# Reading a Binding Site on the Toxin CcdB

What does an antibody have to do to hold on to this protein? The target is CcdB from Mesorhizobium, a bacterial toxin of the kind known for poisoning DNA gyrase. The sequence shown may be one domain of it. The binder is an antibody Fv, a VH paired with a VL.

Target, CcdB: MARYDVFAGRVEGSYLLDVQSDLLDDFKTRVVIPLLPITMTPPPMRKLHPILEINGRKLIMATHLIATVPAKELGESRLNITRHHDDIVAALDMLFQGF

Starting binder, VH and VL: VH: EVQLVESGGGLVQPGGSLRLSCAASGFTFSRYVMNWVRQAPGKGLEWVGFIVEILESTTTEYSTSVKGRFTISRDNSKNTLYLQMNSLRAEDTAVYYCARLYKGVAFDFWGQGTLVTVSS VL: DIQMTQSPSSLSASVGDRVTITCRASSSVDAVHWYQQKPGKAPKLLIYDTSKLQSGVPSRFSGSGSGTDYTLTISSLQPEDFATYYCQQSYSLPWTFGQGTKLEIK

Co-folded model of the target and the binder:
Amino acid sequence: MARYDVFAGRVEGSYLLDVQSDLLDDFKTRVVIPLLPITMTPPPMRKLHPILEINGRKLIMATHLIATVPAKELGESRLNITRHHDDIVAALDMLFQGF
Amino acid sequence: EVQLVESGGGLVQPGGSLRLSCAASGFTFSRYVMNWVRQAPGKGLEWVGFIVEILESTTTEYSTSVKGRFTISRDNSKNTLYLQMNSLRAEDTAVYYCARLYKGVAFDFWGQGTLVTVSS
Amino acid sequence: DIQMTQSPSSLSASVGDRVTITCRASSSVDAVHWYQQKPGKAPKLLIYDTSKLQSGVPSRFSGSGSGTDYTLTISSLQPEDFATYYCQQSYSLPWTFGQGTKLEIK
């Protein structure tokens, strides 16, 4: 389990993005953000809700829905999106810092 | 074996209220975005709104024609979707369908609909 | 709002004909979905994500397109295919349908 791993979401058609630091891999919980099809969301807020293209699909990172889940409730990692680091960090900065 | 069954339609006066229900079976209801879609007599399809629960957060979205007047809710323990319609107008006359969102993109199962008639 | 405009609004055709129905979006969308509706019945999903056949849909149905221009094709019309067909976008809220294309037996 690694930072920016992507897991199946609880809602059909959605995913969960692990945003927790690898230094905290011992914890029994993970901090996750939903990745949603564009179809499931209101218009995205600039910077807070980046649109991430993953395997030809456009997903909205619903950063305001950040949550902690039990690590054992996450299934197998489907992929890792470290390549989107800059967009993910900018969204987290917007959530926590406002800029 | 997926089934969606709407109920609660009927005749109502302009300005009135009505609550529709949709009983779901044959699938894990809580995992799906659920929708209302309506069709005025002799007319095309109009999306009304959806409801979804994401990580204990409930999100609803509505078409501009019903926003502020209609409220979508769900009870996952009863596998039931609801539509509360207030301040009804003649243009709300339609068959109302509940529909399940498939793969996040399209409606794969529909109920048979319930007719709402708004008339003096 | 993205408007979906279907052409033609209605057509008459014979069994065995090849039929093409078009759907144009007022701005670019990623995909279009197609539904069949018979009188007194709920719509039935035929094609999702532009070209993917829903389970149980005959292979004579196909879809294609990109951007603003999409088509549904029935390669050899059967008696059970006489219905109204709707395209739909779910790319941008509010989700919208085309006005429908009524396909009638000649």
């Amino acid at each position: 389990m690694a930072r920016y791993d992507v897991f199946a979401g609880r809602v059909e058609g959605s995913y969960l993005l692990d945003v927790q630091s690898d230094l905290l891999d011992d914890f029994k919980t993970r901090v996750v953000i939903p990745l949603l099809p564009i179809t499931m969301t209101p218009p995205p807020m600039r910077k807070l809700h980046p649109i991430l293209e993953i395997n030809g699909r456009k997903l909205i990172m619903a950063t305001h829905l950040i949550a902690t889940v039990p690590a054992k409730e996450l299934g197998e990692s489907r992929l890792n999106i470290t390549r989107h680091h800059d967009d993910i960090v900018a969204a987290l900065d917007m959530l926590f810092q406002g800029f | 074996e997926v089934q969606l069954v709407e109920s609660g339609g009927g005749l109502v006066q302009p300005g009135g209220s009505l609550r529709l229900s949709c009983a779901a079976s044959g699938f894990t209801f809580s995992r799906y975005v659920m929708n209302w879609v309506r069709q005025a007599p002799g007319k095309g399809l109009e999306w009304v709104g959806f409801i979804v629960e994401i990580l204990e957060s409930t999100t609803t979205e509505y078409s501009t024609s019903v926003k502020g007047r209609f409220t979508i809710s769900r009870d996952n323990s009863k596998n039931t979707l609801y539509l509360q319609m207030n301040s009804l107008r003649a243009e709300d006359t339609a068959v109302y369908y509940c529909a399940r969102l498939y793969k996040g993109v399209a409606f794969d199962f529909w109920g048979q609909g319930t007719l709402v008639t708004v008339s003096s | 709002d993205i408007q979906m405009t279907q052409s033609p609004s209605s057509l008459s055709a014979s069994v065995g004909d090849r039929v093409t129905i078009t759907c144009r979006a007022s701005s670019s969308v990623d995909a279009v979905h197609w539904y069949q509706q018979k009188p007194g019945k709920a719509p039935k999903l035929l094609i999702y994500d532009t070209s993917k056949l829903q389970s149980g849909v005959p292979s004579r149905f196909s879809g294609s397109g990109s951007g603003t221009d999409y088509t549904l094709t029935i390669s050899s019309l059967q008696p059970e295919d006489f219905a109204t067909y709707y395209c739909q976008q779910s790319y941008s809220l509010p989700w919208t349908f085309g006005q429908g294309t009524k396909l009638e037996i000649k």

Residues are counted straight along each chain as shown, not by an antibody numbering scheme. Both the structures and the outcomes here are computed, not measured: each verdict on binding reflects how favorably a structure prediction model judges the interface. Whether any of these designs binds in reality is unknown.

## The site and the starting contacts

What does the binder meet when it arrives? Part of the site is a greasy strand surface, with target Leu16, Pro34, Leu36, Ala67 and Val69, and with Leu65 in a loop close by. Beside it runs a loop from Arg10 to Gly13, which carries a positive charge at Arg10 and a negative one at Glu12. A second loop, Ile38 to Pro43, offers Met40, two threonines and two prolines.

In the starting model, VH does most of the work. Its Arg31 and Tyr32 meet the Arg10 and Glu12 stretch. Val33, Phe50, Val52, Ile54 and Leu55 cover greasy ground, from Met40 and Val11 across to the strands. VL adds Ser90, Tyr91 and Trp95, which rest against target Ile38 and Thr39. Each round below puts a change into the best design so far, which we call the baseline.

## The VH loops around Glu12 and Val11

Can you tell me, please, whether binding to the target gets worse or better when VH Lys103 to Asp is made in the third VH loop? Much worse, most likely, so the baseline stays. Lys103 gives a backbone hydrogen bond to target Glu12. With Asp the model finds no arrangement it trusts, so there are no new contacts to read. A likely reason is charge: the change sets an acid beside the acidic Glu12, where a base had been.

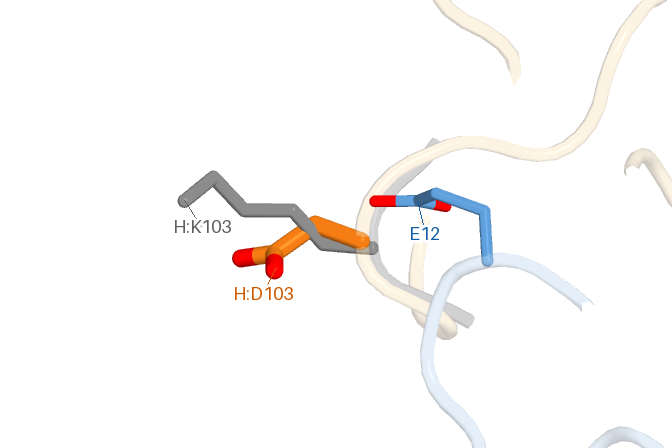
VH Lys103 to Asp near target Glu12, with the old side chain gray, the new one orange and the target blue; the variant is laid onto the earlier design's pose. Here and below, any dashes link polar atoms that lie close in one sampled model; the text follows the consensus of the predictions, so the two can differ.

Now keep that change and add another in the second VH loop. Is the effect of VH Ser57 to Thr together with VH Lys103 to Asp on affinity positive, negative, or null? Negative, by prediction, and strongly so; the baseline is unchanged. Ser57 only grazes target Leu65, and Thr is just slightly larger. Once more the model settles on no reliable pose. The acid at 103 may again be the trouble, since it fares just as badly alone, but this round cannot say what Thr57 does by itself.

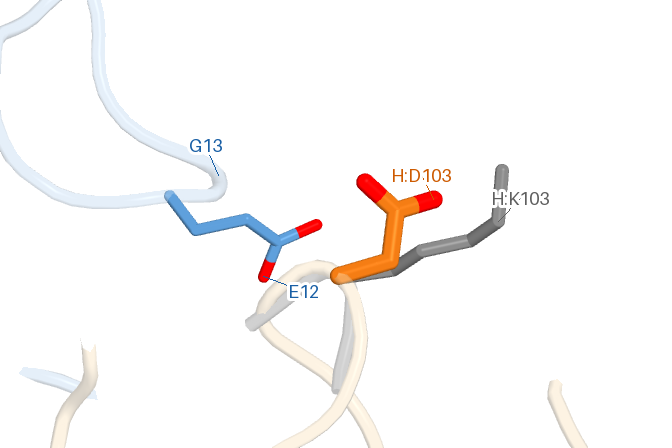
VH Ser57 to Thr and VH Lys103 to Asp, with position 103 shown near target Glu12 and Gly13; the variant is laid onto the earlier design's pose.

Is binding to the target preserved, improved, or reduced following VH Glu53 to Pro, also in the second VH loop? Greatly reduced, the model expects, and the baseline stands. Yet Glu53 has only a glancing contact with target Val11, so lost contact hardly explains so large a fall. With Pro the pose is no longer dependable. One inference is that proline's rigid ring disturbs the loop, which carries several more important neighbors.

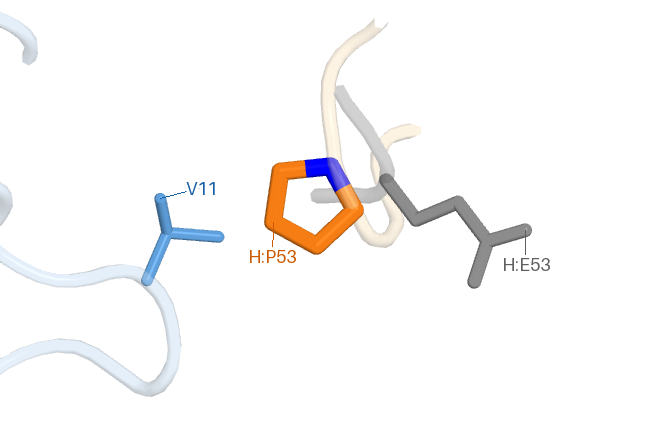
VH Glu53 to Pro near target Val11; the variant is laid onto the earlier design's pose.

Does VH Tyr32 to Asn, in the first VH loop, give this binder better affinity for the target than the baseline has? No, far poorer affinity is predicted, and the baseline holds. Tyr32 lays its ring against target Glu12. Asn is small and polar, with no ring to offer, and the model cannot place the complex with any assurance. The loss of that broad aromatic surface is the probable cause.

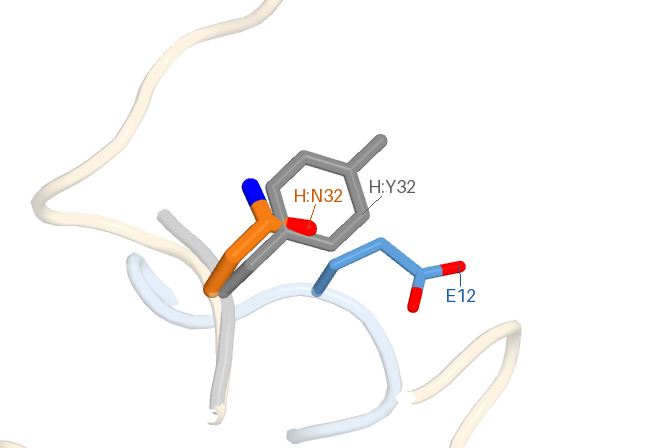
VH Tyr32 to Asn near target Glu12; the variant is laid onto the earlier design's pose.

## The second VH loop and its neighbor at 104

Is binding gained or reduced with VH Leu55 to Ile? Neither; it is predicted to be about unchanged, and the baseline is kept. Leu55 sits in the second VH loop and touches target Arg10, Leu16, Pro34 and Ala67. Ile keeps Pro34 and Ala67 but lets go of Arg10 and Leu16. Why no penalty? Perhaps because Ile is just as greasy and much the same size, so the strand surface still meets a similar side chain.

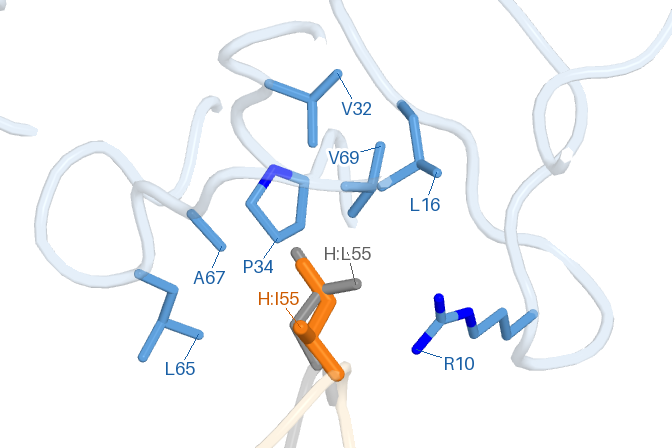
VH Leu55 to Ile among target Arg10, Leu16, Val32, Pro34, Leu65, Ala67 and Val69.

Can you tell me whether binding gets worse or better with VH Gly104 to Val, in the third VH loop? Most likely neither, and the baseline remains. Gly104 has no side chain to speak of; it contributes a backbone hydrogen bond to target Thr39. Val keeps that bond and adds greasy contact with target Pro37 and Met40, while VH Ile54 picks up Val11. So contacts increase and the prediction does not move. The contacts alone do not tell us why.

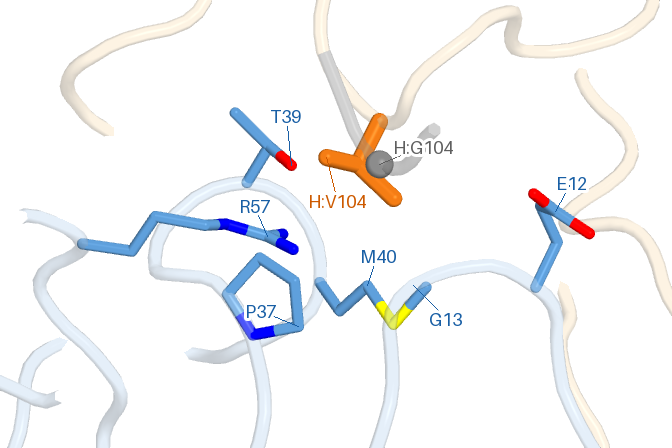
VH Gly104 to Val near target Glu12, Gly13, Pro37, Thr39, Met40 and Arg57.

Is the effect of VH Glu53 to Asp on affinity positive, negative, or null? Null, as far as the model can tell, so the baseline does not change. We are back at the position where Pro does so badly. Asp is one carbon shorter than Glu but keeps the negative charge, and it grazes target Val11 just as Glu does. A like-for-like swap at a spot with so little contact would be expected to matter little.

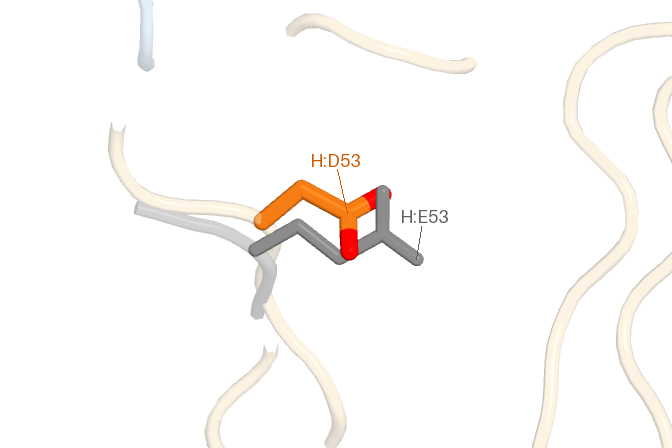
VH Glu53 to Asp, with no target residue close enough to be drawn.

Is binding to the target preserved, improved, or reduced following VH Glu56 to Ala, further along the same loop? Improved, by prediction, and this design becomes the baseline. Glu56 lightly brushes target Arg10, and Ala makes no lasting contact at all. What appears instead is a salt bridge between VL Asp49 and target Arg57. That pairing of opposite charges may account for some of the gain, though it lies away from the changed residue.

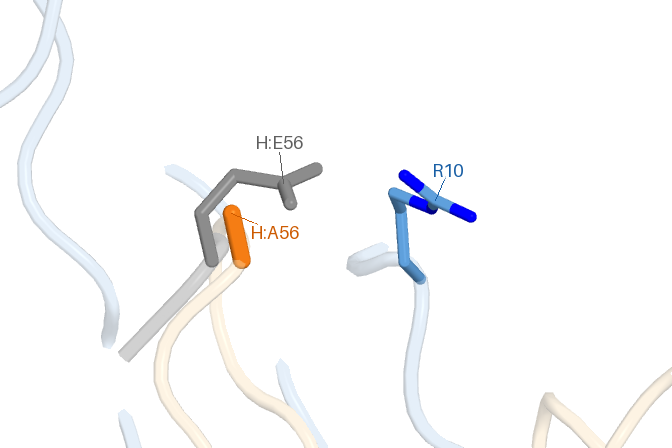
VH Glu56 to Ala near target Arg10.

## The third VL loop

Does the pair VL Ser90 to Asn and VL Leu93 to Arg give this binder better affinity for the target than the baseline has? Yes, better affinity is predicted, and the pair is carried forward. Asn90 stays against target Thr39, as Ser90 did. Position 93 alters more: Leu only skims Thr41 and Pro42, whereas the Arg side chain hydrogen-bonds to the backbone of Ile38 and Thr41 and rests on Pro42. VH Phe50 also reaches Thr39 and Thr41, and VH Val52 reaches Met40, while the bridge from VL Asp49 to Arg57 is lost. The new polar contacts plausibly help, but the two changes arrive together and neither can claim the credit.

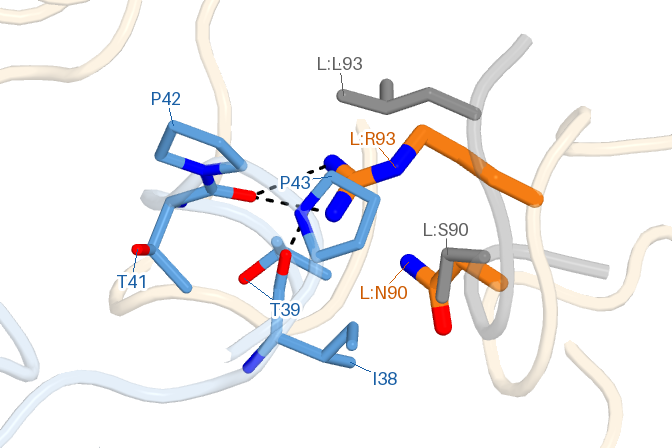
VL Ser90 to Asn and VL Leu93 to Arg near target Ile38, Thr39, Thr41, Pro42 and Pro43.

## The VH center, Arg31 and the third VH loop

Is binding gained or reduced with VH Val33 to Thr, in the first VH loop? Reduced, according to the model, and the baseline stays. Val33 sits snugly against target Met40. Thr is close in size but carries a polar hydroxyl, and it makes only light contact with Val11 and Met40. VH Leu55 regains Arg10, which evidently does not make up the difference. The likely reason is that a polar group suits greasy Met40 less well.

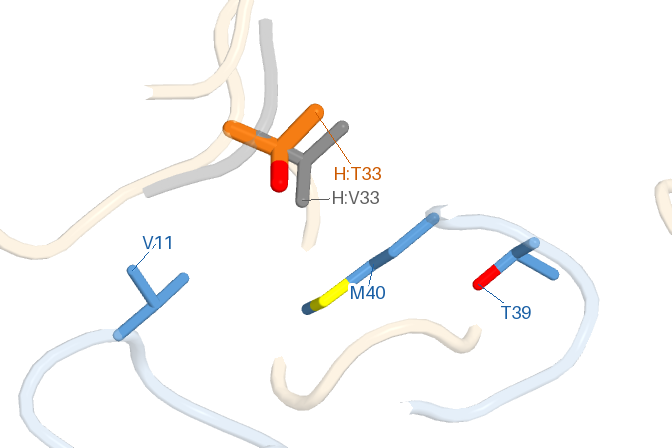
VH Val33 to Thr near target Val11, Thr39 and Met40.

Can you tell me whether binding gets worse or better with VH Val52 to Tyr, in the second VH loop? Much worse, most likely, and the baseline is retained. In the baseline, Val52 nestles against target Val11 and Met40. Tyr is far bulkier, and the model no longer offers a pose worth trusting. Size is the natural suspect: there may be no room for a large ring here.

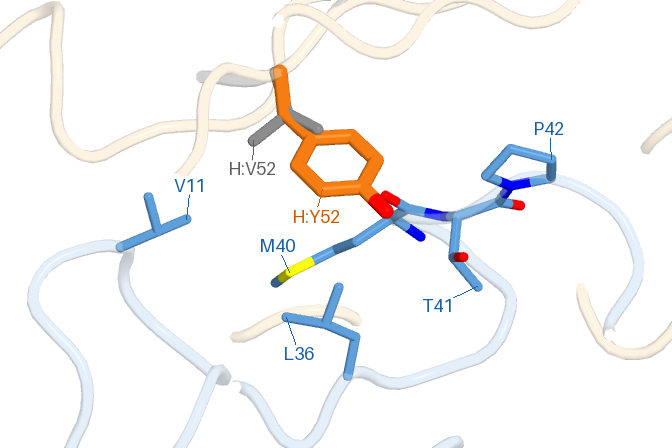
VH Val52 to Tyr near target Val11, Leu36, Met40, Thr41 and Pro42; the variant is laid onto the earlier design's pose.

Is the effect of VH Arg31 to Gln on affinity positive, negative, or null? Strongly negative, by prediction, so the baseline is untouched. In the first VH loop, Arg31 forms a salt bridge with target Glu12, and its side chain hydrogen-bonds to the backbone of Arg10. Gln loses both and keeps just the backbone-to-backbone hydrogen bond with Glu12. VH Phe50 also gives up Thr39, Met40 and Thr41. Gln is polar but uncharged, so it cannot replace the salt bridge, and that probably costs a good deal.

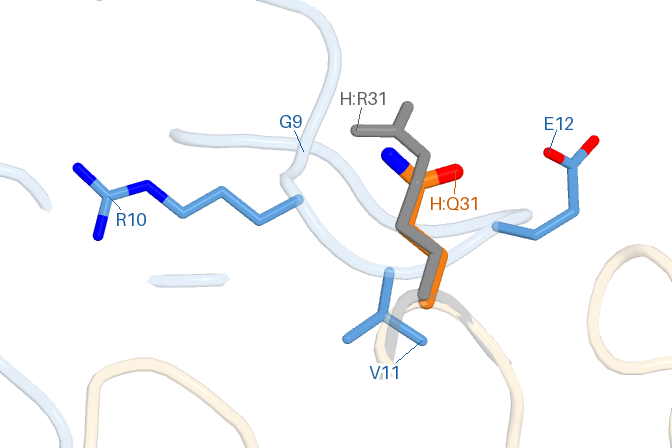
VH Arg31 to Gln near target Gly9, Arg10, Val11 and Glu12.

Is binding to the target preserved, improved, or reduced following VH Leu101 to Asn, in the third VH loop? Reduced, the model expects, and the baseline carries on. Leu101 has only a slight touch on target Thr39, and Asn has no steady contact. Trading a greasy side chain for a polar one may be unwelcome here, but so small a contact explains the result only in part.

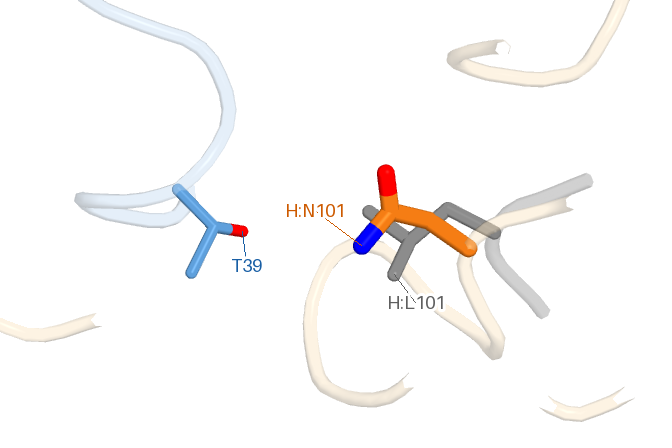
VH Leu101 to Asn near target Thr39.

We have met the next change before, in a different setting. Does VH Lys103 to Asp give this binder better affinity for the target than the present baseline has? No, about equal affinity is predicted, and the baseline stays. Lys103 now has just passing contact with target Glu12, Gly13 and Arg57. Asp still brings its negative charge close to Glu12, but it also forms a salt bridge and a backbone hydrogen bond with Arg57, and VL Asp30 pairs with target Lys58. Perhaps these attractions offset the repulsion. The same change fares far worse in the starting design, so its effect depends on its surroundings.

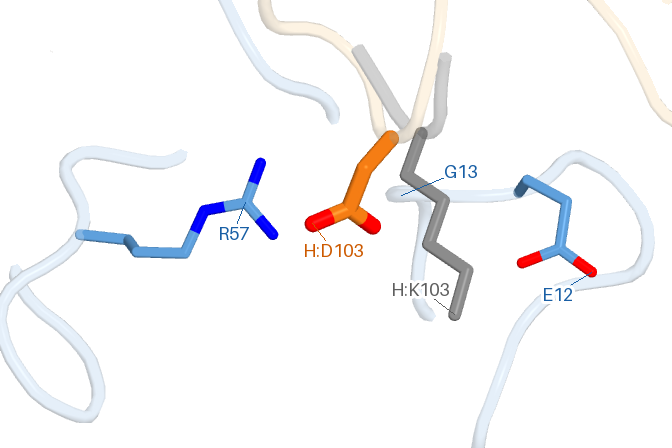
VH Lys103 to Asp near target Glu12, Gly13 and Arg57.

## The first VL loop, and back to 32, 93 and 103

Is binding gained or reduced with VL Ala31 to Trp, in the first VL loop? Gained, by prediction, and Trp31 joins the baseline. Ala31 has no steady contact with the target. Trp reaches target Ile38 and rests against it, while VH Val52 loses its hold on Met40. A large aromatic side chain covering an exposed greasy one is a sensible explanation.

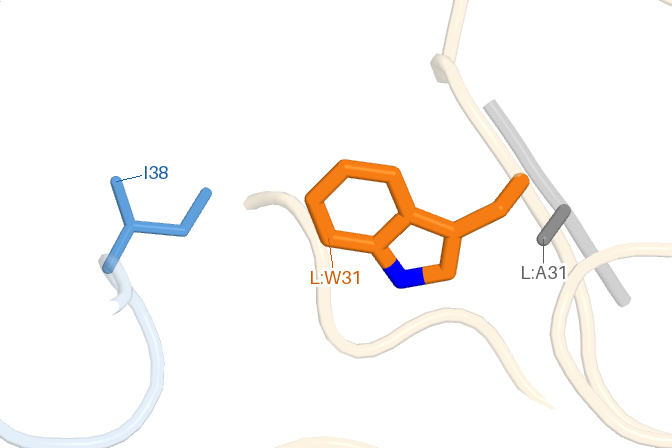
VL Ala31 to Trp near target Ile38.

Can you tell me whether binding gets worse or better with VH Tyr32 to Phe? Most likely neither, and the baseline stays. Phe is Tyr without the hydroxyl, and it lies against target Glu12 just as Tyr does; VH Val52 also recovers Met40. Set this beside the heavy loss with Asn, and the inference is that the ring matters here and the hydroxyl matters little.

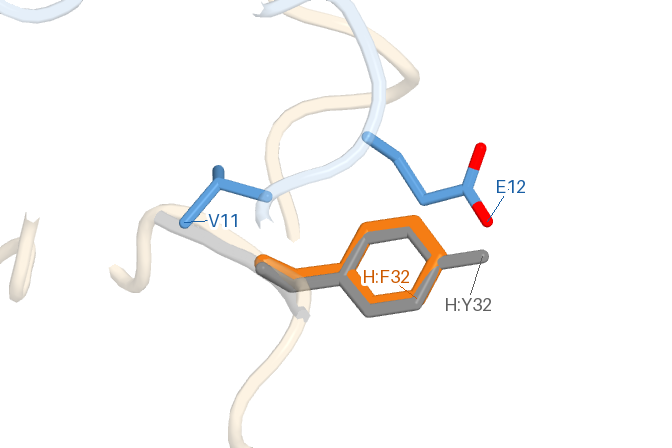
VH Tyr32 to Phe near target Val11 and Glu12.

Is the effect of VL Arg93 to Gln on affinity positive, negative, or null? Positive, the model says, and Gln93 enters the baseline. Yet look at the contacts. Arg93 hydrogen-bonds to the backbone of target Ile38 and Thr41 and touches Pro42; Gln93 keeps only the bond to Thr41. Fewer contacts go with a better prediction, and the contacts do not explain it. What can be said is that a positive charge does not seem to be required here.

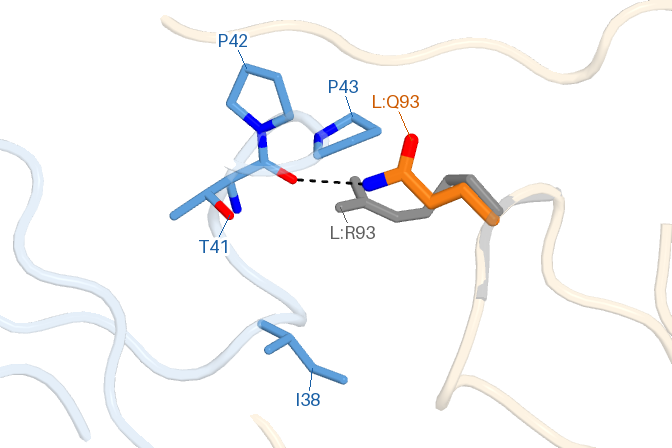
VL Arg93 to Gln near target Ile38, Thr41, Pro42 and Pro43.

Is binding to the target preserved, improved, or reduced following VH Lys103 to Leu? Reduced, by prediction, so the baseline stands. Both Lys and Leu lie against target Glu12. Leu, however, has no charge, so it can neither complement Glu12 as Lys can nor pair with Arg57 as Asp does in the later setting. That is the likeliest reason.

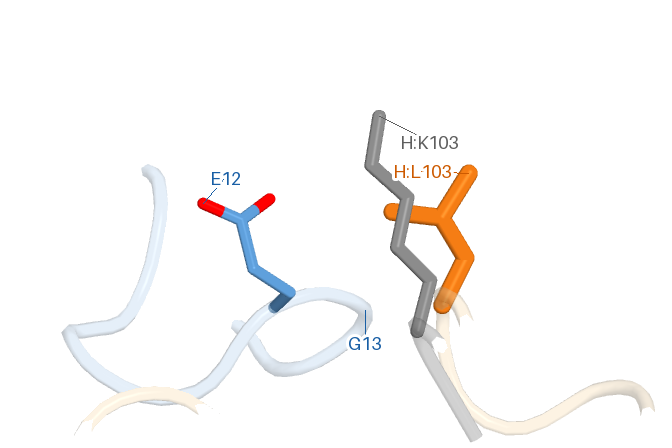
VH Lys103 to Leu near target Glu12 and Gly13.

## The finished interface

Where does this leave us? The best design is the last baseline, which differs from the start by VH Glu56 to Ala, VL Ala31 to Trp, VL Ser90 to Asn and VL Leu93 to Gln. It is predicted to bind far better than the start, and its modelled interface is a confident one.

Final binder, VH and VL: VH: EVQLVESGGGLVQPGGSLRLSCAASGFTFSRYVMNWVRQAPGKGLEWVGFIVEILASTTTEYSTSVKGRFTISRDNSKNTLYLQMNSLRAEDTAVYYCARLYKGVAFDFWGQGTLVTVSS VL: DIQMTQSPSSLSASVGDRVTITCRASSSVDWVHWYQQKPGKAPKLLIYDTSKLQSGVPSRFSGSGSGTDYTLTISSLQPEDFATYYCQQNYSQPWTFGQGTKLEIK

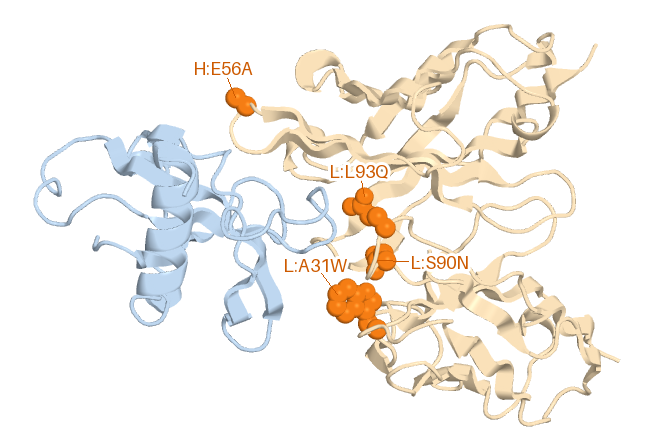
The whole final complex, with the target pale blue, the binder pale orange and the side chains that differ from the start shown as orange spheres.

## What this target wants from a binder

So what do the predictions favor? At target Glu12, they favor a positive charge at VH 31 and an aromatic ring at VH 32, where Tyr and Phe serve equally. At VH 103, Lys is the safest choice: Leu is worse, and Asp ranges from very poor to neutral depending on the rest of the design.

Against Met40, Val11 and the strands, they favor compact, greasy side chains. Val suits VH 33 better than Thr does, Val suits VH 52 far better than Tyr, and Leu or Ile will do at VH 55. VH 104 accepts Gly or Val, with the backbone bond to Thr39 kept in both. VH 101 prefers Leu to Asn.

Along the Ile38 to Pro42 loop, VL 31 gains from a large aromatic residue, and VL 93 does better with neutral, polar Gln than with Arg. Asn at VL 90 is compatible with the best design, but its own share is unproven.

What should be avoided? Proline at VH 53, where Glu and Asp are equivalent; bulk at VH 52; and the loss of charge at VH 31 or of the ring at VH 32. At VH 56, small Ala is preferred to Glu. And contact counting deserves caution: added contacts at VH 104 bring no predicted gain, while fewer at VL 93 accompany one.